Designing a nanobody against a RibD C-terminal domain protein

The site on this target, a riboflavin biosynthesis protein RibD C-terminal domain protein from Bacilli, poses a mixed chemical problem. Methionines and tyrosines offer surface to bury, but they lie among aspartates and glutamates, whose charges are costly to remove from water without a partner. A binder has to accommodate both.

The target sequence is: MRELNIFLHMSLDGVVEGPKGAMDIDFIAYNKELEAFAEKTLSSVDTILWGRTTYEMMYAYWPDILSHQEATNYERRHAKWITDVRKVIASTSLKTAEWNNSTIVSENLNQYLKELKHTAGQDILVLGSPRLSRSLLSENLIDKITLTVSPTIVGNGLCLFENISSDLELISSKTFTSGALGLEYKVKH

The starting nanobody is: EVQLVESGGGLVQPGGSLRLSCVGSGRTVRLYPMGWYRQAPGQEPEFLARIFRSGVTMYADSVKGRFTISRDLAKSTVYLQMDYLKPEDTAVYYCNAVRLGLNLSAWGQGTQVTVSS

Co-folded model of the target and the binder:
Amino acid sequence: MRELNIFLHMSLDGVVEGPKGAMDIDFIAYNKELEAFAEKTLSSVDTILWGRTTYEMMYAYWPDILSHQEATNYERRHAKWITDVRKVIASTSLKTAEWNNSTIVSENLNQYLKELKHTAGQDILVLGSPRLSRSLLSENLIDKITLTVSPTIVGNGLCLFENISSDLELISSKTFTSGALGLEYKVKH
Amino acid sequence: EVQLVESGGGLVQPGGSLRLSCVGSGRTVRLYPMGWYRQAPGQEPEFLARIFRSGVTMYADSVKGRFTISRDLAKSTVYLQMDYLKPEDTAVYYCNAVRLGLNLSAWGQGTQVTVSS
């Protein structure tokens, strides 16, 4: 049975989007180790799950990178991967999804995901989308939590873990030279 | 290093218009999605608009139809045209640049817009 997992970057105090709102990611202690951790996490994934806002932002951003003369090798690899990956968009308001390999799910998302987990394939990942990630965590649908934790207390912003209680089993931890951590936890059901 | 400088704020009467400018260092405006945000005293920051490298634009519902984001690549400048201004548009306005693949962002220092009679 396929896993349904989440991956987000957060501050030490659990902030996943800073107080300036969308795209406030200044707190992330980015380096090559964090980049490699993210790429390894995605290597076991063939399906991503997004909310509407994340989908629209990513579609506006990534396809253009393939023709970008100053893109890094990592950016080019990620742009190709995200173009080809299966995309499931959880939205009641989005009418069409024109990006390659996209499907809109407008109702009965939980049942859809349970059925998808029983199909052949690799893992299903909620990549960012903090409000969707929180919703699925609260519904006990997430199998694994993958996080980076940057060495910053932001003090205000969108916190991932709000009104969520769950027991976790540590799978792995890594320390980056930036002082950030890469963490993987299995969610106990 | 990405540097952003906003200008064009000021005092304007309700119903009036202003055009904000944001000059980005080097090739920032060409290479990065550029956005506008605002923050009124005692309130959370609010996303307004973004223009992506491809030229695709996005707007918050609160300003759609009144605000227009645009750019001039030759001048390394992003604009926010604000029409039909209301007292509730009074805020400090910030320019932003983001490069997701590198997890980089930059913010300007802001420019004050005051809408009052």
């Amino acid at each position: 049975m396929r896993e349904l997992n989440i991956f987000l970057h957060m501050s030490l105090d659990g902030v996943v989007e800073g107080p300036k709102g969308a795209m406030d990611i200044d707190f992330i202690a980015y380096n090559k180790e964090l980049e490699a951790f993210a790429e390894k996490t995605l290597s076991s994934v063939d399906t991503i799950l997004w909310g509407r806002t994340t989908y629209e932002m990513m579609y506006a951003y990534w396809p253009d990178i393939l023709s970008h003369q100053e893109a890094t090798n990592y950016e080019r690899r990620h742009a190709k991967w995200i173009t080809d990956v299966r995309k499931v968009i959880a939205s009641t308001s989005l009418k069409t999804a024109e990006w390659n390999n996209s499907t809109i799910v407008s109702e009965n998302l939980n049942q859809y995901l349970k059925e998808l987990k029983h199909t052949a394939g690799q893992d299903i990942l909620v990549l960012g989308s903090p409000r969707l990630s929180r919703s699925l965590l609260s519904e006990n649908l997430i199998d694994k939590i993958t996080l980076t934790v940057s060495p910053t207390i932001v003090g205000n912003g969108l916190c991932l873990f709000e009104n969520i209680s769950s027991d976790l089993e540590l799978i792995s931890s890594k320390t980056f030279t930036s002082g950030a951590l890469g963490l993987e936890y299995k969610v106990k059901h | 290093e990405v540097q952003l400088v906003e200008s064009g704020g000021g005092l304007v009467q309700p119903g009036g218009s202003l055009r904000l400018s944001c000059v980005g260092s080097g090739r920032t405006v060409r290479l990065y999605p550029m956005g506008w945000y605002r923050q009124a005293p005692g309130q959370e920051p609010e996303f307004l608009a973004r223009i992506f490298r491809s030229g695709v634009t996005m707007y918050a519902d609160s300003v759609k139809g009144r605000f227009t984001i645009s750019r001039d690549l030759a001048k390394s400048t992003v604009y926010l045209q604000m029409d039909y201004l209301k007292p509730e548009d009074t805020a400090v306005y910030y320019c932003n640049a983001v490069r997701l693949g590198l997890n980089l962002s930059a913010w300007g220092q802001g420019t004050q817009v005051t809408v009052s009679s």

All structures and binding changes described here are a computational model's predictions, not experimental observations. Residues are numbered sequentially along each chain, without an antibody numbering scheme.

At the start, the nanobody's first binding loop, CDR1, meets target Tyr61, His68 and Glu70. CDR2 lies mainly along the target's helical residues from Glu56 to Asp64, while CDR3 reaches target Met23, Tyr30, Tyr61 and Glu75. Each variant is made from the best design so far, called the parent, and compared with it.

1. What happens with L31V in CDR1 and L102V and S105K in CDR3? Predicted binding is far weaker, so the starting design remains the parent. There, binder Leu31 touches target His68 and Glu70, Leu102 touches target Tyr30 and Glu75, and Ser105 hydrogen-bonds to target Asp26. The variant cannot be placed reliably on the target, so whether the valines fall short or the lysine reaches Asp26 is unknown.

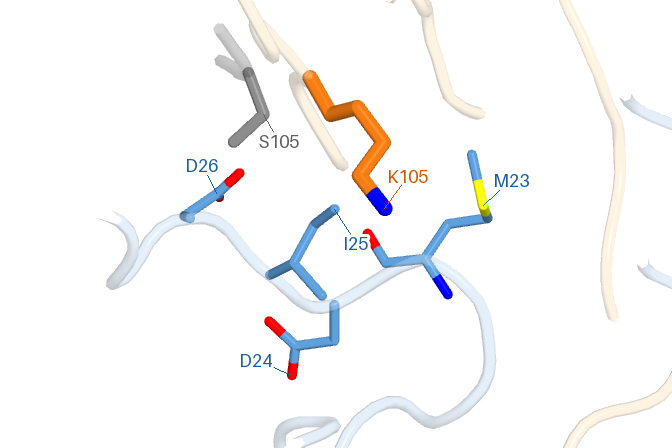
S105K beside target Met23, Asp24, Ile25 and Asp26, with the old side chain gray, the new one orange and target residues blue. Each close-up shows one of several predicted models, with close polar atoms joined by dashes; some don't hold up in repeat predictions, and the text doesn't count them.

2. How does L31K fare alongside S54N in CDR2? The pair is predicted to impair binding and is dropped. Binder Lys31 touches target Glu70 without forming a salt bridge and gives up target His68. Binder Asn54 only grazes target Ala60 and Asp64, whereas serine rested against Asp64. Packing elsewhere with target Lys20, Met23 and Glu75 also thins, suggesting a generally looser fit.

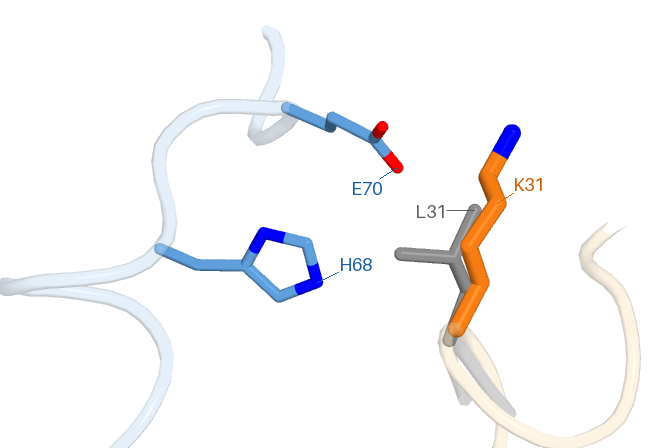
L31K with target His68 and Glu70.

3. What do V98F and N103F do in CDR3? They give a better predicted binder, which becomes the parent. Binder Phe98 keeps target Met23 and adds Tyr61, while binder Phe103 keeps target Ile28 and Tyr30 and adds His9. Burying the rings plausibly outweighs the loss of hydrogen bonds from binder Tyr37 and Gly101, although this variant alone cannot divide the credit.

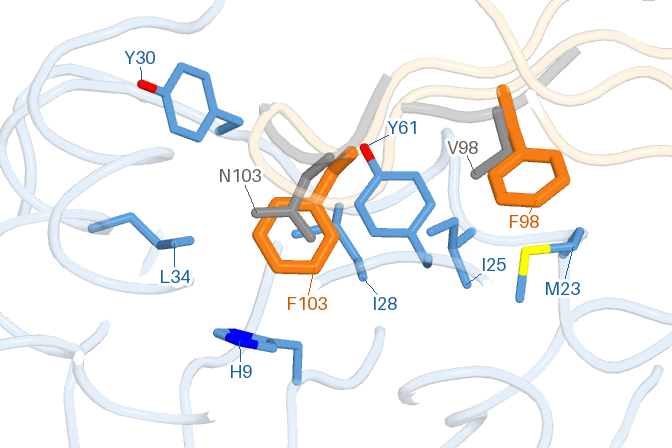
N103F and V98F among target His9, Met23, Ile28, Tyr30 and Tyr61.

4. What follows from F52H and R53T in CDR2? The variant is predicted to bind much worse, and the parent stays. Binder Phe52 spans target Met57, Ala60 and Tyr61, but the smaller, more polar histidine keeps only Ala60. Binder Thr53 still touches target His68, yet replaces arginine's salt bridge to target Asp64 with a hydrogen bond. Lost nonpolar cover and lost charge pairing may both contribute.

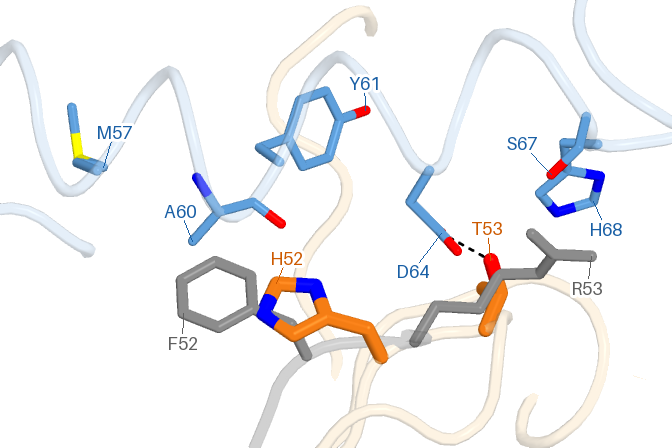
R53T and F52H near target Met57, Ala60, Tyr61, Asp64 and His68.

5. How do R99S and F103G in CDR3 affect the design? It underperforms in silico, so neither is kept. Binder Arg99 forms a salt bridge with target Glu75 and a hydrogen bond to the target's Glu70 backbone; serine trades both for a hydrogen bond to target Tyr61. Binder Gly103, lacking a side chain, leaves target His9 and Ile28 and hardly reaches Tyr30. New hydrogen bonds elsewhere apparently do not compensate.

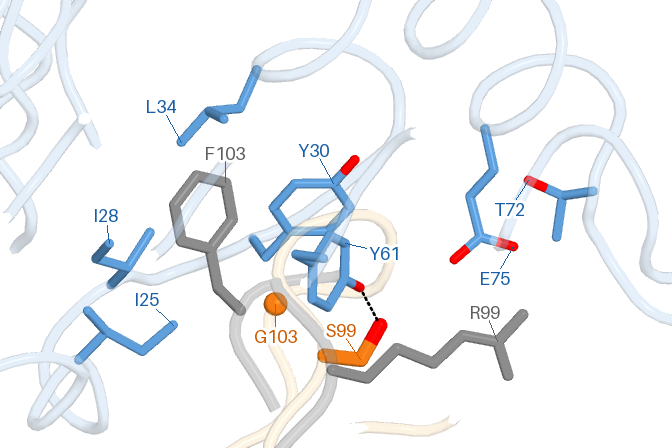
R99S and F103G with target Ile28, Tyr30, Tyr61 and Glu75.

6. Where do F52Y and L102T leave the design? Predicted binding is about the same, and the parent is retained. Binder Tyr52 holds target Ala60 and Tyr61, though not Met57, and binder Thr102 meets target Tyr30 as leucine did. A six-membered ring at 52 may preserve the important packing, while 102 seems able to accept a smaller, polar residue.

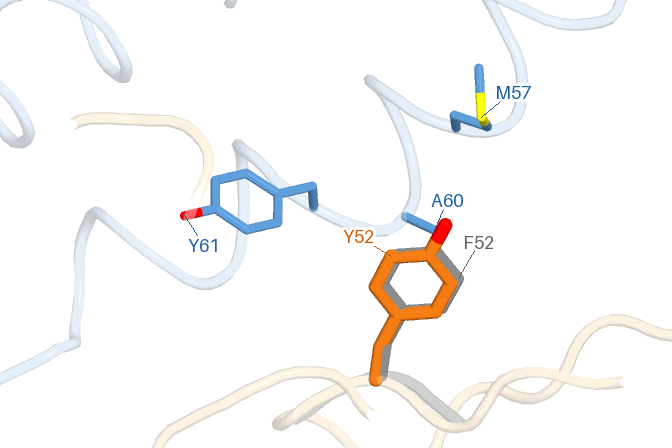
F52Y beside target Met57, Ala60 and Tyr61.

7. What comes of R27I in CDR1 with F98I and G101S in CDR3? This is a far poorer predicted binder and is discarded. Binder Ile27 loses arginine's salt bridge to target Glu70, and Ile98 exchanges target Tyr61 for Ile25 while keeping Met23. Binder Ser101 hydrogen-bonds to target Tyr61 and Glu75 and touches Trp62, all of which glycine only skimmed. The lost charge pair may outweigh these gains, or the loop may need glycine's backbone freedom.

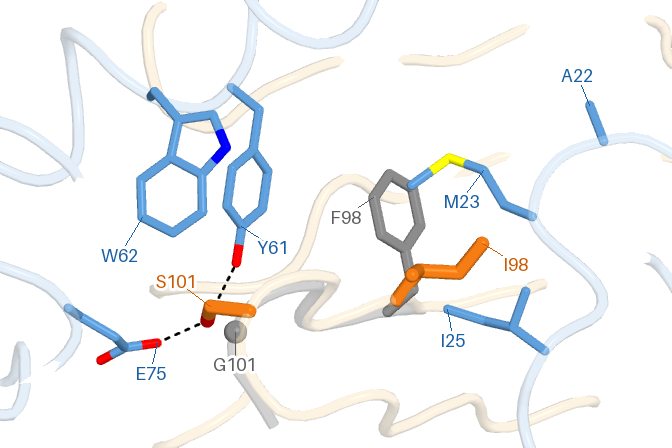
G101S and F98I among target Met23, Ile25, Tyr61, Trp62 and Glu75.

8. How does the combination of F52S, L102M and F103M compare? It is predicted to impair binding severely and is not kept. The parent's Phe52 covers target Met57, Ala60 and Tyr61, and its Leu102 and Phe103 share target Tyr30. Removing both rings could undermine separate patches at once, but no trustworthy arrangement of the complex emerges to show the new contacts.

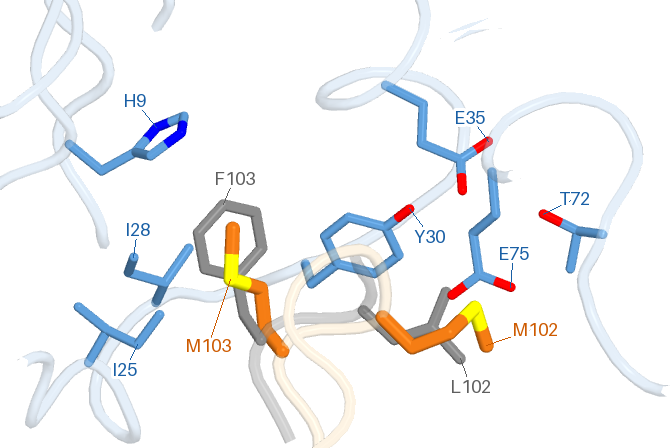
F103M and L102M near target His9, Ile28, Tyr30, Thr72 and Glu75.

9. What is the effect of R99Y with F103H? Predicted binding is much weaker, leaving the parent in place. Binder Tyr99 lies against target Tyr61, Ile65, His68 and Glu75, but offers Glu75 a hydrogen bond in place of a salt bridge. Binder His103 retains target Ile28 and Tyr30 and loses His9. Broader packing at 99 seems insufficient to offset the missing charge, the more polar ring at 103, or both.

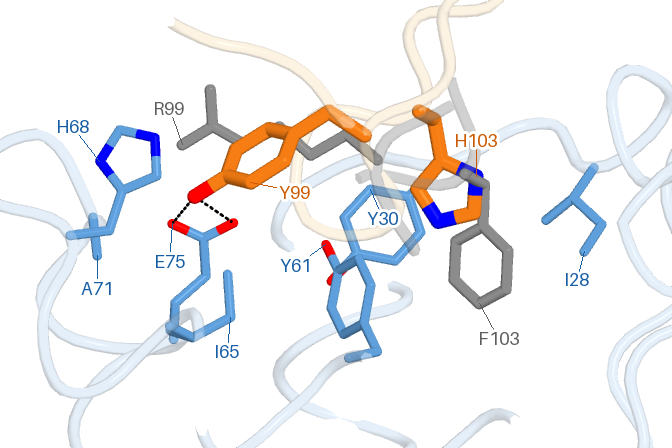
F103H and R99Y with target Ile28, Tyr30, Tyr61, Ile65, His68 and Glu75.

10. What do L31R and P33N in CDR1 do together with F98Y? The variant underperforms by a wide margin in silico and is set aside. Binder Arg31 gains a salt bridge to target Glu70 but leaves His68. Binder Asn33 touches target Tyr61 as proline did, whereas binder Tyr98 loses that ring and keeps target Met23. Placing polar groups against largely nonpolar surface may cost more than the salt bridge returns.

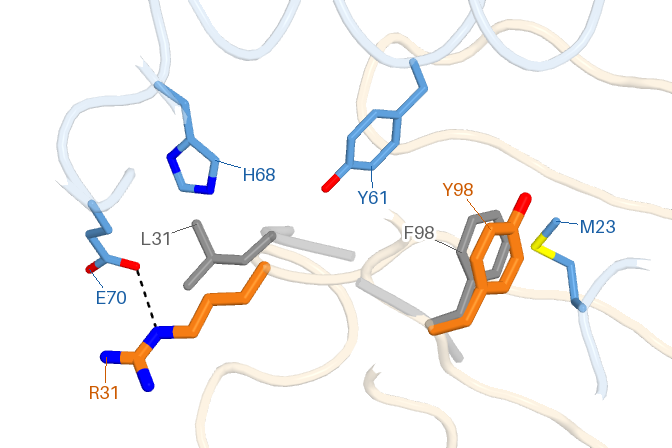
L31R and F98Y beside target Met23, Tyr61, His68 and Glu70.

11. How does L31M fare with L100F in CDR3? The design is predicted to bind worse, so the parent stands. Binder Met31 keeps leucine's contacts with target His68 and Glu70. Binder Phe100 retains target Met23, Met58 and Tyr61, including its backbone hydrogen bond to Tyr61, and adds Ile25 and Trp62. These contacts do not explain the decline, though the ring could be too bulky.

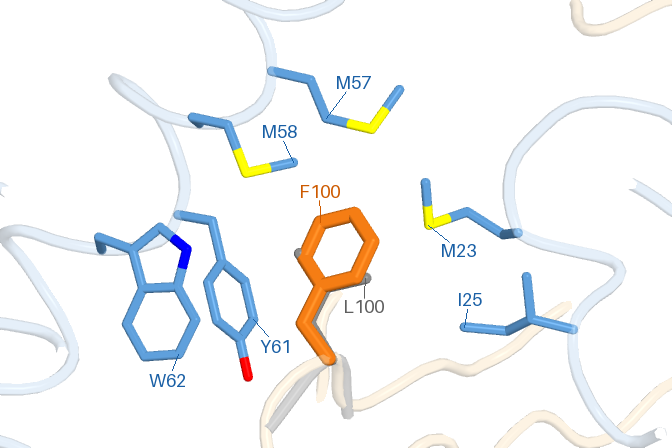
L100F among target Met23, Ile25, Met58, Tyr61 and Trp62.

12. What results from L100I and L102Y? The variant is level with the parent in silico and is not adopted. Binder Ile100 preserves leucine's contacts and adds target Trp62. Binder Tyr102 extends beyond target Tyr30 to Thr72, Tyr74 and Glu75, hydrogen-bonding to Thr72, while binder Arg99 loses its bond to the target's Glu70 backbone. There appears to be room at 102, with no clear reward for filling it.

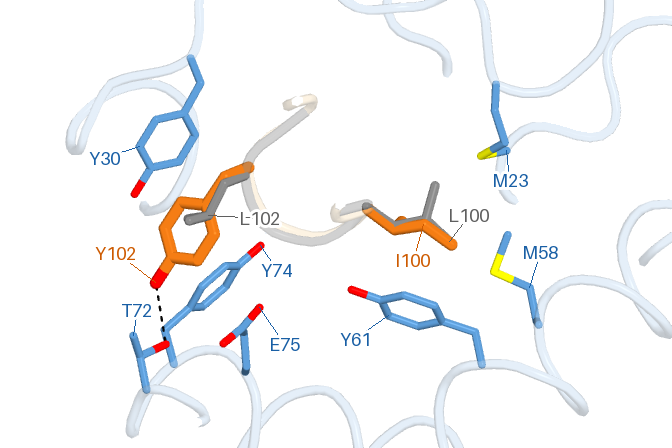
L100I and L102Y near target Met23, Tyr30, Met58, Tyr61, Thr72 and Tyr74.

13. What happens when F52V accompanies F98Y? A much poorer predicted binder results, and both are dropped. Binder Val52 merely brushes target Ala60 and abandons Met57 and Tyr61. Binder Tyr98 keeps phenylalanine's contacts with target Met23 and Tyr61. The contacts point toward position 52, but Tyr98 also appears in variant 10, so its hydroxyl may carry a cost too.

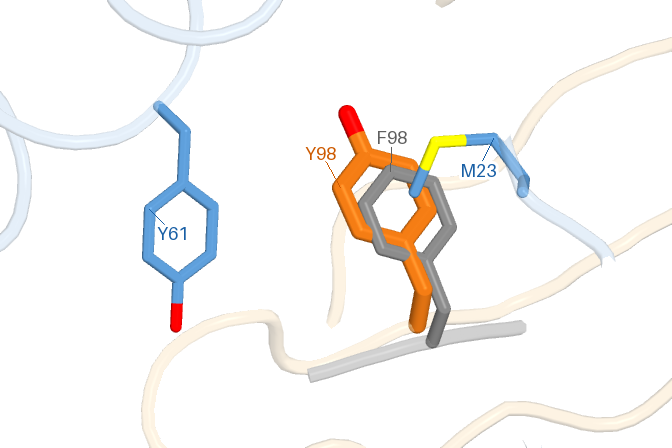
F98Y with target Met23 and Tyr61.

14. How do L31D and P33V in CDR1 combine with V56I in CDR2? They are predicted to improve binding, and this variant becomes the parent. Binder Asp31 leaves target Glu70 and gains a hydrogen bond to target His68, a suitable donor for a carboxylate. Binder Val33 maintains the contact with target Tyr61, and the larger Ile56 settles against target Ala60, which valine scarcely reached. Any of the three could contribute.

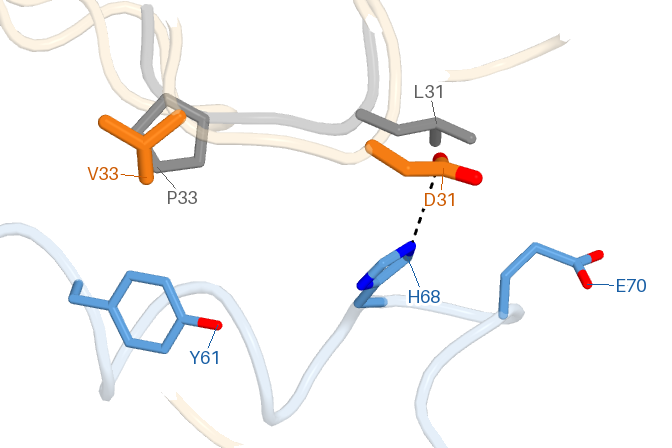
L31D and P33V beside target Tyr61, His68 and Glu70.

15. What do the reversions I56V and F98V do? Predicted binding hardly changes, and the parent keeps Ile56 and Phe98. Binder Val56 still meets target Ala60, and Val98 meets target Met23, by now Phe98's only steady partner. Unless the reversions offset each other, this suggests that the earlier gains owe more to N103F and to the CDR1 pair than to added bulk at 56 or 98.

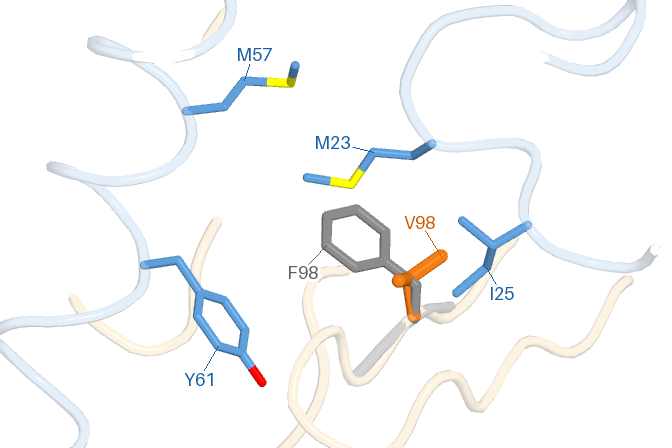
F98V near target Met23, Ile25, Met57 and Tyr61.

16. What follows from R50N and F52I in CDR2 with G101Q? The variant is predicted to bind far worse and is rejected. In the parent, binder Arg50 and Phe52 share target Met57, Phe52 also covers target Ala60 and Tyr61, and the backbone of binder Gly101 hydrogen-bonds to that tyrosine. The variant's position on the target is too uncertain to interpret, although the result echoes other losses of the ring at 52 or the glycine at 101.

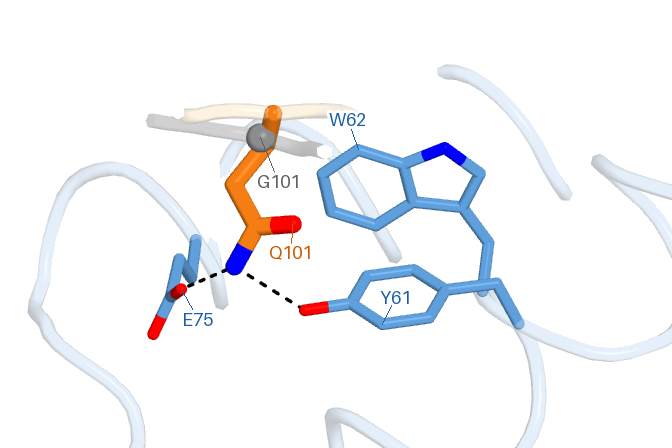
G101Q with target Tyr61, Trp62 and Glu75.

17. How do R27Y, S54I and L100I, one in each loop, turn out? Predicted binding is weaker, and none is carried forward. Binder Tyr27 has no stable partner, where arginine lightly touched target Glu70. Binder Ile54 sits against target Asp64 as serine did, and Ile100 adds target Met23 to leucine's contacts. Since variant 12 tolerates Ile100, likelier causes include a nonpolar group beside that aspartate and the loss of binder Asp31's hydrogen bond to target His68.

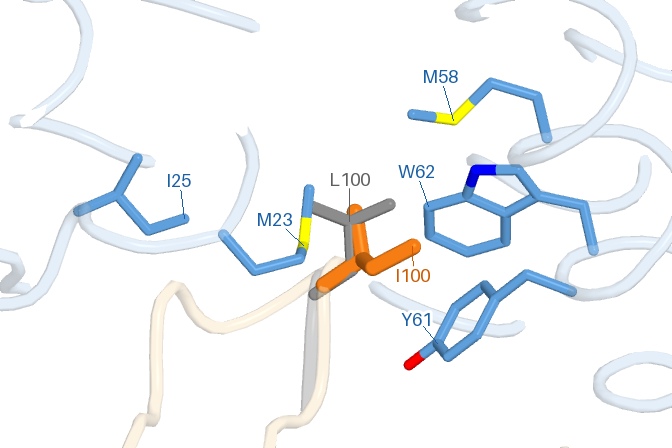
L100I among target Met23, Ile25, Met58, Tyr61 and Trp62.

The best design overall is variant 14, which carries L31D, P33V, V56I, V98F and N103F. It is predicted to bind far better than the starting nanobody, and its interface is modelled with confidence.

Its sequence is: EVQLVESGGGLVQPGGSLRLSCVGSGRTVRDYVMGWYRQAPGQEPEFLARIFRSGITMYADSVKGRFTISRDLAKSTVYLQMDYLKPEDTAVYYCNAFRLGLFLSAWGQGTQVTVSS

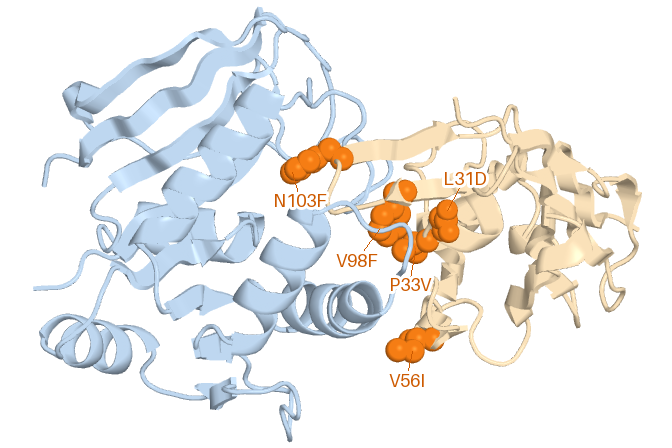
The whole final complex, with the target pale blue, the binder pale orange and side chains that differ from the start as orange spheres.

The predictions favor a binder that covers the target's nonpolar patches with well-fitted side chains. Binder position 52 suits phenylalanine or tyrosine over target Ala60 and Tyr61, and position 103 suits phenylalanine against target His9, Ile28 and Tyr30. Leucine, or possibly isoleucine, at binder 100 meets target Met58 and Tyr61, with glycine favored at 101 and both backbones hydrogen-bonding to that tyrosine. Binder Val33 touches the same ring.

Around this packing, the predictions favor matched polar partners: binder Asp31 with target His68, binder Arg53 with target Asp64, and binder Arg99 with target Glu75. There appears to be more freedom at binder 56 (valine or isoleucine), 98 (valine or phenylalanine) and 102 (leucine, threonine or tyrosine).

Because every variant combines substitutions, preferences at single positions remain inferences. With that limit, the predictions argue against smaller side chains at binder 52, replacing Phe103, enlarging Gly101, putting a ring at 100 or a positive charge at 31, and removing the arginines at 53 and 99. They favor preserving these rings and charge pairs over simply touching more of the target.